An alanine on a helix, offering little more than a methyl group and its backbone, sat at the centre of the site, flanked by lysines and isoleucines. The site belonged to the target, a Peptidase M15A C-terminal domain-containing protein, and the binder was a nanobody.

Target sequence: MIKTKNFNPETDIKLCCTCGETGCDKRSVKQMALNMLQRVRDEYGLPMTVTSGGRCPLHKSEKHRSVPADHQKCLGVDIRITGIAMGTKLAAIAGKCGFNAIAINLELGFIHLGYRPEVNKIVTWQY

Starting nanobody sequence: QVQLVESGGGLVQPGGSLRLSCAASGFPSDLYLDTWVRQAPGKGPEWIAVITYNDIEIRTDSTKGRFTISRDNAKNTLYLQMTSLKPEDTALYYCAKISFDSPFDEFDYRGPGTQVTVSS

Here is the predicted structure of the unmutated complex.
Amino acid sequence: MIKTKNFNPETDIKLCCTCGETGCDKRSVKQMALNMLQRVRDEYGLPMTVTSGGRCPLHKSEKHRSVPADHQKCLGVDIRITGIAMGTKLAAIAGKCGFNAIAINLELGFIHLGYRPEVNKIVTWQY
Amino acid sequence: QVQLVESGGGLVQPGGSLRLSCAASGFPSDLYLDTWVRQAPGKGPEWIAVITYNDIEIRTDSTKGRFTISRDNAKNTLYLQMTSLKPEDTALYYCAKISFDSPFDEFDYRGPGTQVTVSS
């Protein structure tokens, strides 16, 4: 069943691809990553706004890629943040909850939470 | 009473390196986000990097990867390794702590800062 207590792709379309391209499969965040996101939500204790989830290969941010990345694998989710302190609190919690690909974009106001099963430590990067 | 004291600033030539230190004492909890911030004259504060209590490092791209935050928990000391310094890096550098449990995300504590001047 693809949903959790606070995150349901049927009512929060940003968990799915919203590119609008003909041929978009509207892929959504996988249950495993959604469960991890729910654990982050439970510990964070405040509402979390999803700004991006699954992305099909036709998505403008993905179609240049020869190898799928976190969003295209449906193991990545972007969450709205209001600043660096919120972002870093979410990063600390997300690392504890199993996400291991984490980056903050302050200019656009989001944190990326990704899961990469081949990696055994937390990877971060700058945008 | 809590205290943050920075050291390691000074005058350095362009291309040089410095390591800043921030000694912390008197803090009753280890649930803080540790950060380095800089402020040039006439400009607002610019955060450089944050390290979480569980060692997740978050940096801005304003320094183009030239600065690295680290921490030695045994010494209660936060570090900023600065390399390839440029005149535009001239600023007052200070460390700060943000409470993880606080509902408001301002700096809860900051030090007085250490001056870094990059000049020929």

All structures and outcomes here were computed from models of the interface, not measured. Numbering runs sequentially along each chain and follows no antibody scheme. Each design was made by editing the incumbent, the best nanobody up to that point.

The first design, combining p.Glu57Ile, p.Asp101Tyr and p.Pro103Glu, was seemingly a stronger binder when modelled with the target, and became the incumbent. Glu57 in CDR2 had formed a backbone hydrogen bond to target Thr124, whereas Ile57 made no lasting contact. Neither CDR3 position engaged the target steadily before or after, so the contacts did not explain the gain.

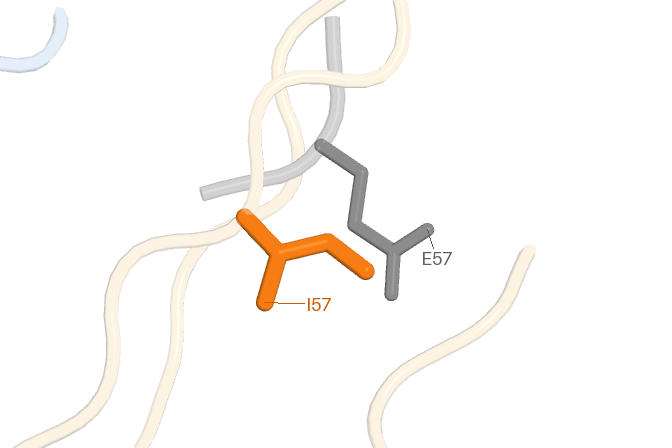
The p.Glu57Ile edit, old side chain gray and new orange; target residues, blue in close-ups, were too distant to draw here. Here and below, any dashes link polar atoms that lie close in one sampled model; some don't hold up in repeat predictions, and the text doesn't count them.

Relative to the incumbent, the design with p.Val50Ser, p.Tyr53Leu and p.Ile56Trp was predicted to bind far worse. These CDR2 residues had covered a largely nonpolar surface: Val50 lay against target Ile84 and Thr88, Tyr53 against target Ala92, and Ile56 against target Ala91 and Ile122. The variant could not be placed reliably, and no single edit could be blamed.

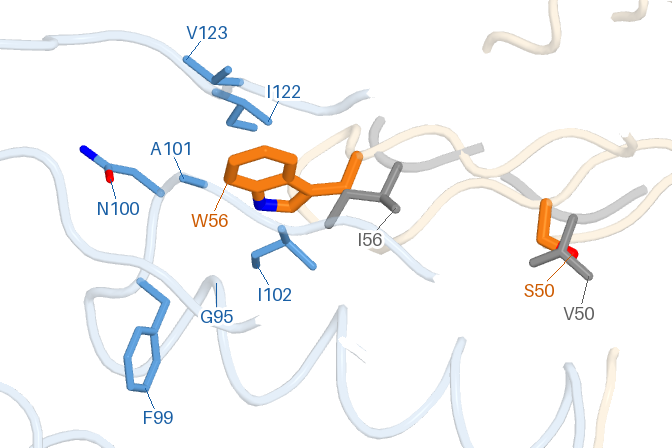
The p.Ile56Trp and p.Val50Ser edits, with target residues including Gly95, Ile102 and Ile122.

The verdict on p.Asp105Met was poorer predicted binding. Asp105 in CDR3 had only grazed target Ala85, while methionine rested against target Ile84. This added nonpolar contact did not account for the decline.

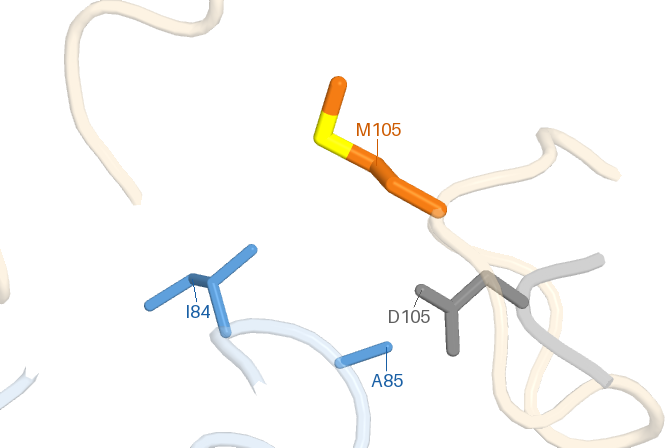
The p.Asp105Met edit beside target Ile84 and Ala85.

With p.Ile56Arg, p.Ile98Gln and p.Asp105Tyr together, predicted binding fell sharply. In the incumbent, Ile56 had met target Ala91 and Ile122, Ile98 had leaned on target Ala85, and Asp105 had brushed that same alanine. No dependable complex emerged, perhaps because charged and polar groups had replaced two hydrophobic side chains.

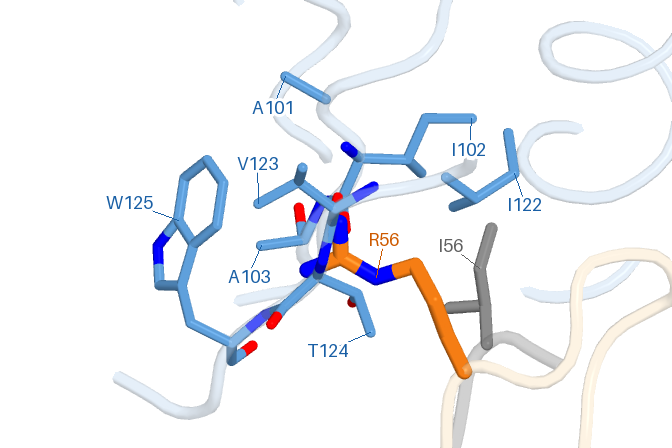
The p.Ile56Arg edit, laid onto the earlier design's pose, near target Ile102, Ile122 and Thr124.

The edit p.Tyr53Phe gave a better predicted binder and was carried forward. Phe53 kept the contact with target Ala92 and also reached target Lys96. Losing the hydroxyl may have let the ring settle along the lysine's hydrocarbon stem. Elsewhere, binder Phe100 gained contact with target Ala92, and binder Ile98 left target Ala85.

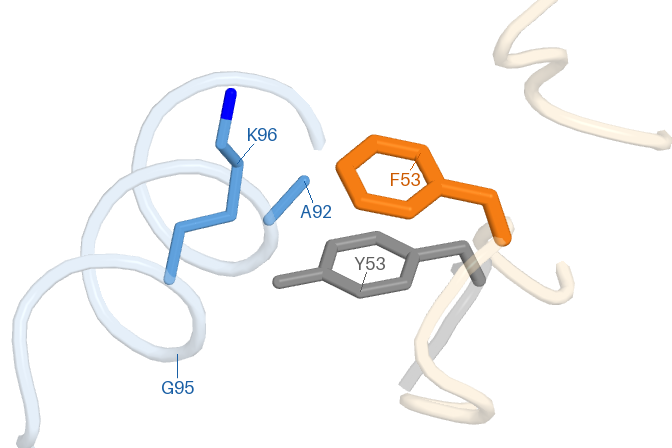
The p.Tyr53Phe edit with target Ala92, Gly95 and Lys96.

Modelled in the complex, the p.Leu33Ser variant seemed about the same as a binder, and the incumbent stood. Leu33 in CDR1 had skimmed target Thr88 and Ala92, and serine skimmed only the threonine. The nanobody shifted, trading some contacts for others, which may have offset any cost of the smaller side chain.

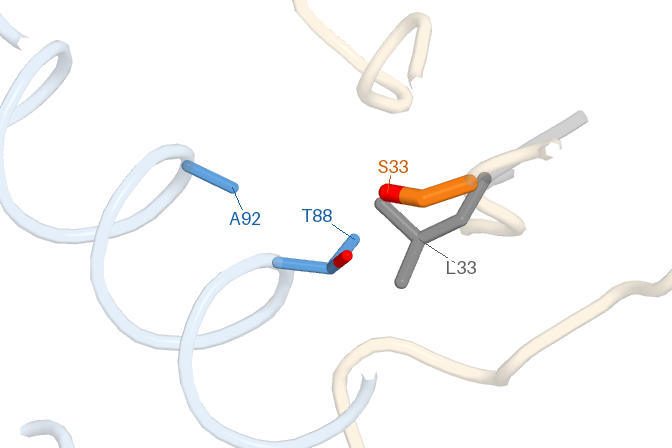
The p.Leu33Ser edit with target Thr88 and Ala92.

Compared with the incumbent, p.Asn54Glu was expected to bind far worse. Asn54 in CDR2 had hydrogen-bonded to the backbone of target Ala92 while resting on target Ile122. The variant had no trustworthy placement. A likely reason was that an amide can donate a hydrogen bond to a backbone carbonyl, whereas a carboxylate cannot.

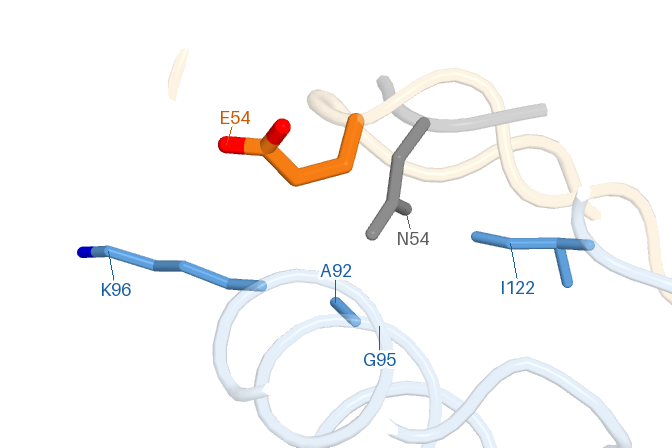
The p.Asn54Glu edit with target Ala92, Gly95, Lys96 and Ile122.

For p.Ile58His, the result was much poorer computed binding. Ile58 in CDR2 had nestled among target Ile84, Thr88 and Ile104, and with histidine the binding geometry became uncertain. A flat, polar ring presumably suited this mostly aliphatic patch badly.

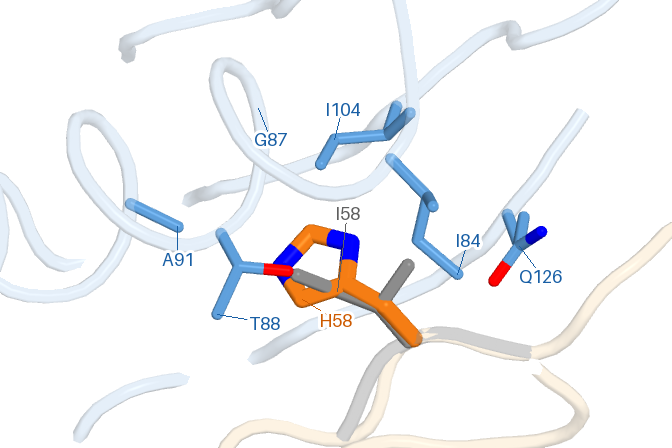
The p.Ile58His edit, superimposed on the earlier design's pose, among target Ile84, Thr88 and Ile104.

With p.Phe100Leu, predicted binding went up, giving a new incumbent. Phe100 in CDR3 had spread across target Glu43, Lys89, Ala92, Ile93 and Lys96, of which leucine retained only Ile93. However, binder Leu31 now met target Lys96, and binder Leu33 met target Lys89. The smaller side chain may have allowed CDR1 to approach the helix.

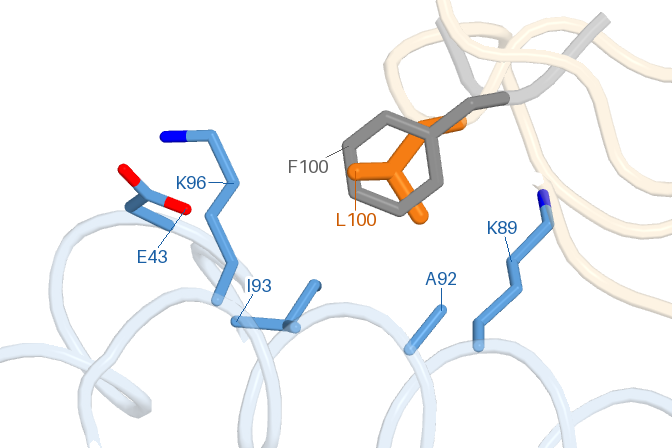
The p.Phe100Leu edit with target Glu43, Lys89, Ala92, Ile93 and Lys96.

The edit p.Leu100Thr made a far worse predicted binder. Leu100 had lain against target Ile93, and the variant found no convincing fit. Threonine was probably too short and polar for a spot that both leucine and phenylalanine could cover.

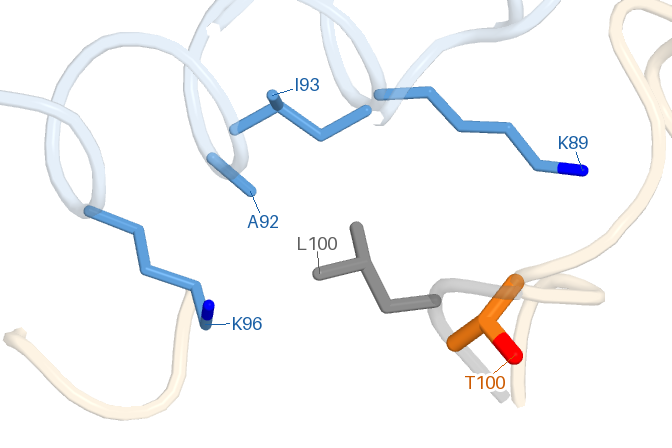
The p.Leu100Thr edit, laid onto the earlier design's pose, near target Lys89, Ala92, Ile93 and Lys96.

The variant carrying p.Phe53Tyr, p.Asn54Thr and p.Ser99Pro appeared a much weaker binder in the model. Tyr53 held target Lys96 but lost target Ala92. Thr54 lacked the hydrogen bond to that alanine and scarcely reached target Ile122. Pro99 grazed target Lys89, where serine had made no stable contact. The first edit reversed an earlier gain, and the missing bond plausibly added to the cost, but their shares could not be separated.

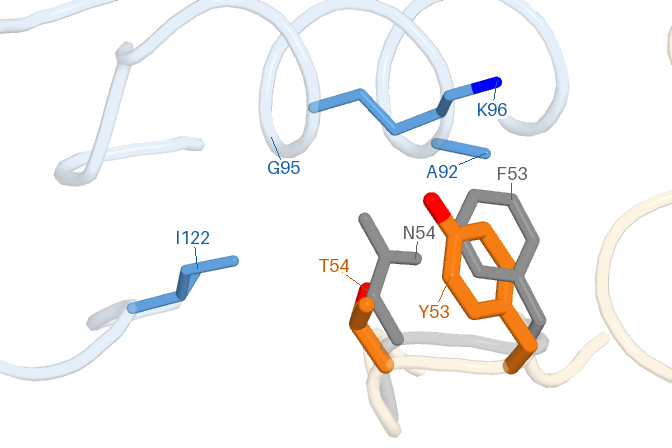
The p.Asn54Thr and p.Phe53Tyr edits with target Ala92, Gly95, Lys96 and Ile122.

Against the incumbent, p.Ile58Asn was predicted to bind far worse. Asn58 still touched target Ile84 and Ile104 and formed a hydrogen bond to target Thr88, while contacts elsewhere were rearranged. As with histidine, polarity seemed unwelcome here, and the new bond apparently could not repay the loss of isoleucine's hydrophobic bulk.

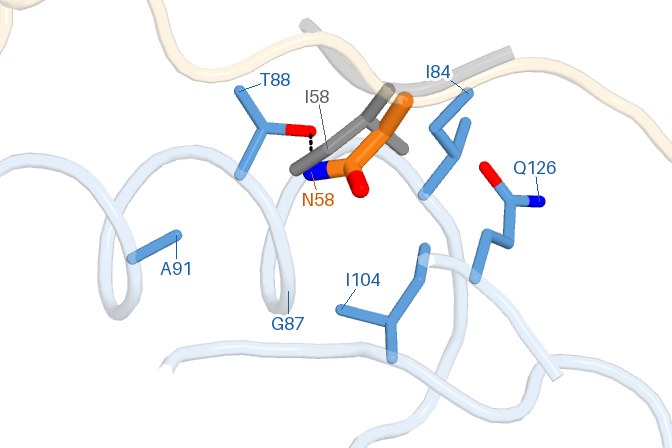
The p.Ile58Asn edit among target Ile84, Thr88 and Ile104.

The outcome for p.Asn54Leu was much poorer predicted binding. Leucine lay against target Gly95, Lys96 and Ile122 but could not hydrogen-bond to target Ala92, and binder Leu31 lost its hold on target Lys96. Broader packing seemed no substitute for the bond.

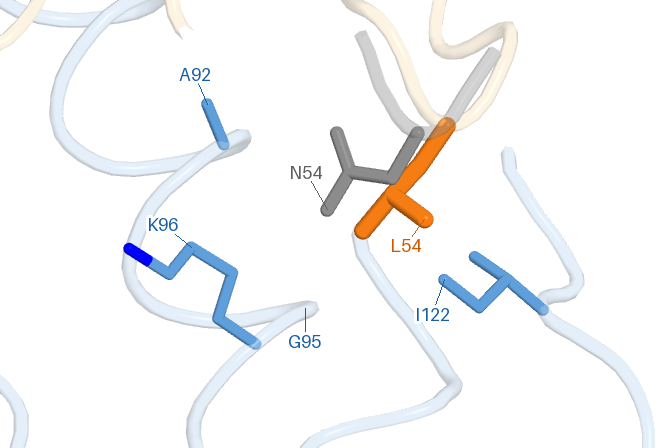
The p.Asn54Leu edit with target Ala92, Gly95, Lys96 and Ile122.

When p.Asn54Glu was made again, now on the incumbent carrying Leu100, computed binding dropped steeply. This time the complex could be examined: Glu54 stayed against target Ile122 without the bond to target Ala92, consistent with the need for a donor. Binder Leu31 and Leu33 also lost their packing against the helix.

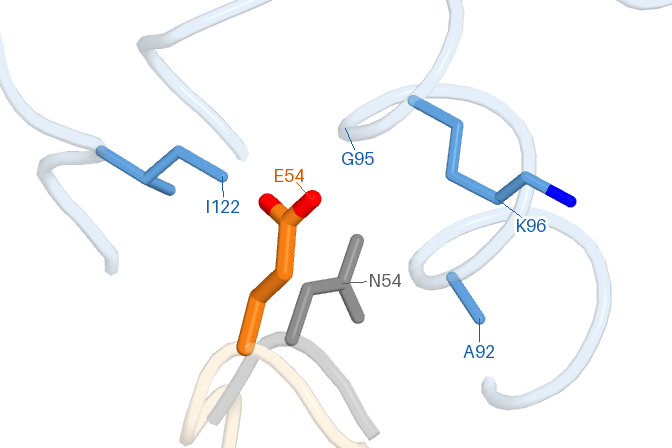
The p.Asn54Glu edit beside target Ala92, Gly95, Lys96 and Ile122.

The edit p.Ile56Ala yielded a far worse binder in the prediction. Ile56 had spanned target Ala91, Ile122 and Thr124, and the variant settled into no reliable orientation. A lone methyl group probably could not fill that space.

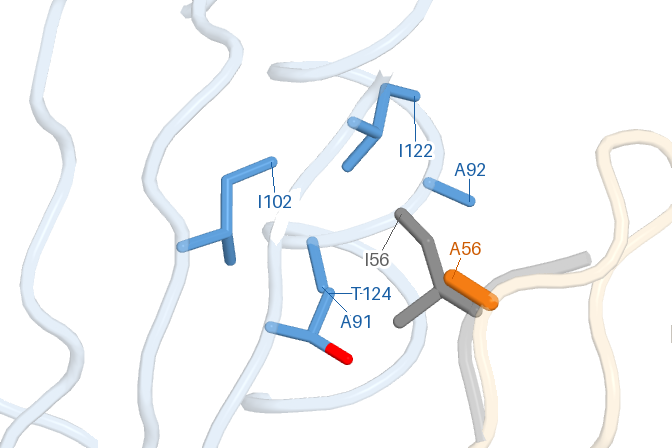
The p.Ile56Ala edit, overlaid on the earlier design's pose, near target Ala91, Ile122 and Thr124.

Modelled with the target, the p.Leu31Ile variant was seemingly a weaker binder. Leu31 had rested on target Lys96, which isoleucine hardly reached, although binder Val50 gained contact with target Ile84. Branching closer to the backbone may have drawn the side chain's bulk away from the lysine.

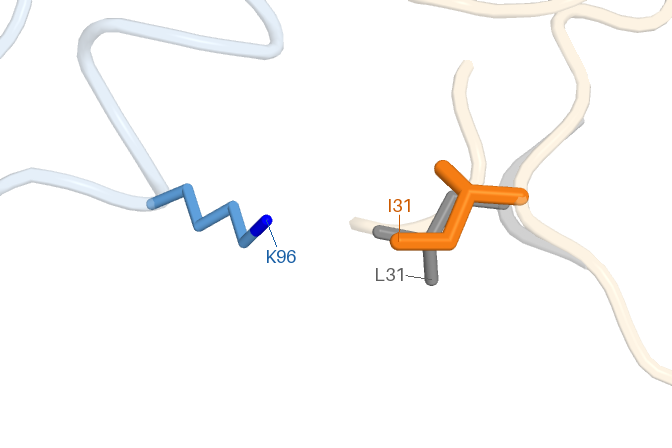
The p.Leu31Ile edit beside target Lys96.

Relative to the incumbent, p.Ile98Asp was expected to bind far worse. Ile98 had made only glancing contact with target Lys89, so the contacts explained little, and the variant's placement was uncertain. A charge at the base of CDR3 may have disturbed the loop.

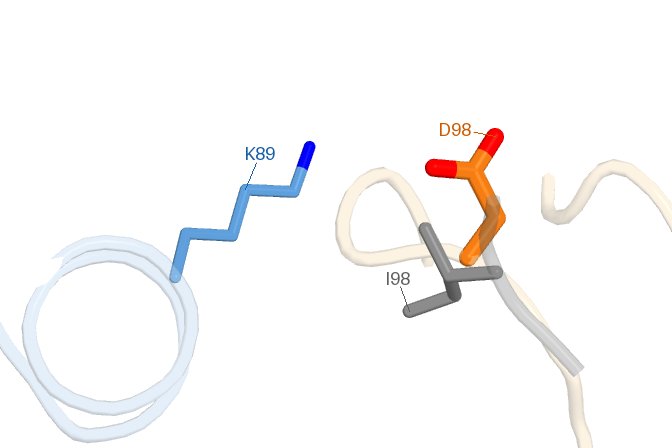
The p.Ile98Asp edit, laid onto the earlier design's pose, beside target Lys89.

The verdict on p.Asn54Thr, p.Ile56Leu and p.Phe104Asp together was much poorer predicted binding. The edits removed the amide that bonded to target Ala92, reshaped the side chain lying on target Ala91, Ile122 and Thr124, and replaced a ring that had met target Tyr44, Leu46 and Lys89. No credible complex resulted, and any of the three could have contributed.

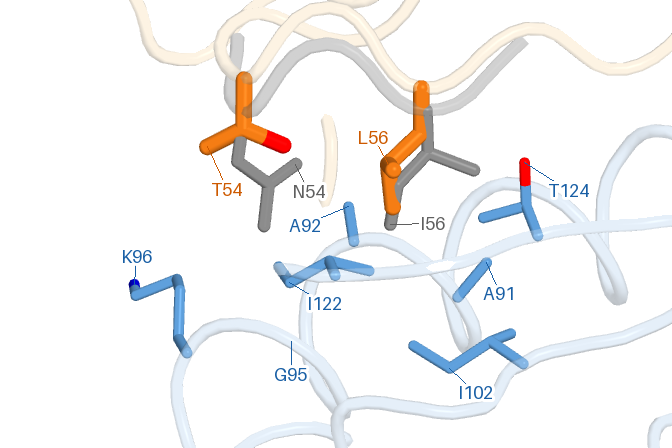
The p.Ile56Leu and p.Asn54Thr edits, with target residues including Ala91, Ala92, Ile122 and Thr124.

The best design overall therefore carried p.Tyr53Phe, p.Glu57Ile, p.Phe100Leu, p.Asp101Tyr and p.Pro103Glu. It was predicted to bind far better than the starting nanobody, and its interface was modelled with confidence.

Final nanobody sequence: QVQLVESGGGLVQPGGSLRLSCAASGFPSDLYLDTWVRQAPGKGPEWIAVITFNDIIIRTDSTKGRFTISRDNAKNTLYLQMTSLKPEDTALYYCAKISLYSEFDEFDYRGPGTQVTVSS

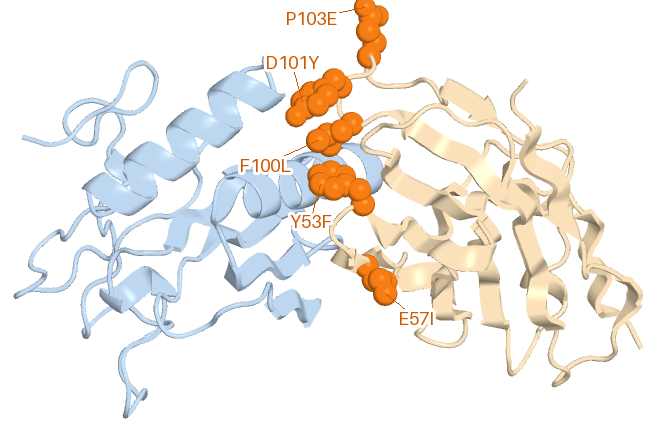
The whole final complex, with the target pale blue, the binder pale orange and the side chains that differ from the start as orange spheres.

The predictions favored a binder that covered the target helix from Ile84 to Lys96 with closely fitted hydrophobic side chains and anchored a hydrogen bond on the backbone of target Ala92. CDR2 carried much of this interface, with asparagine at 54 supplying the bond, isoleucines at 56 and 58 filling the nonpolar patches beside the helix, and phenylalanine preferred to tyrosine at 53. In the other loops, leucine was favored at 100, against target Ile93, and at 31, against target Lys96. Binder Tyr101 hydrogen-bonded to target Lys96, the backbone of binder Ser102 bonded to target Lys89, and binder Phe104 covered target Tyr44 and Leu46, although none of these positions was tested alone.

The changes to avoid, by these predictions, were giving up the amide at binder position 54, shrinking 56 to alanine, placing polar residues at 58 or 100, and introducing aspartate at 98 or methionine at 105. Position 33 tolerated serine in the one background tried. Extra contacts did not by themselves improve predicted binding, which seemed to depend more on matching the shape and polarity of each side chain to the surface beneath it.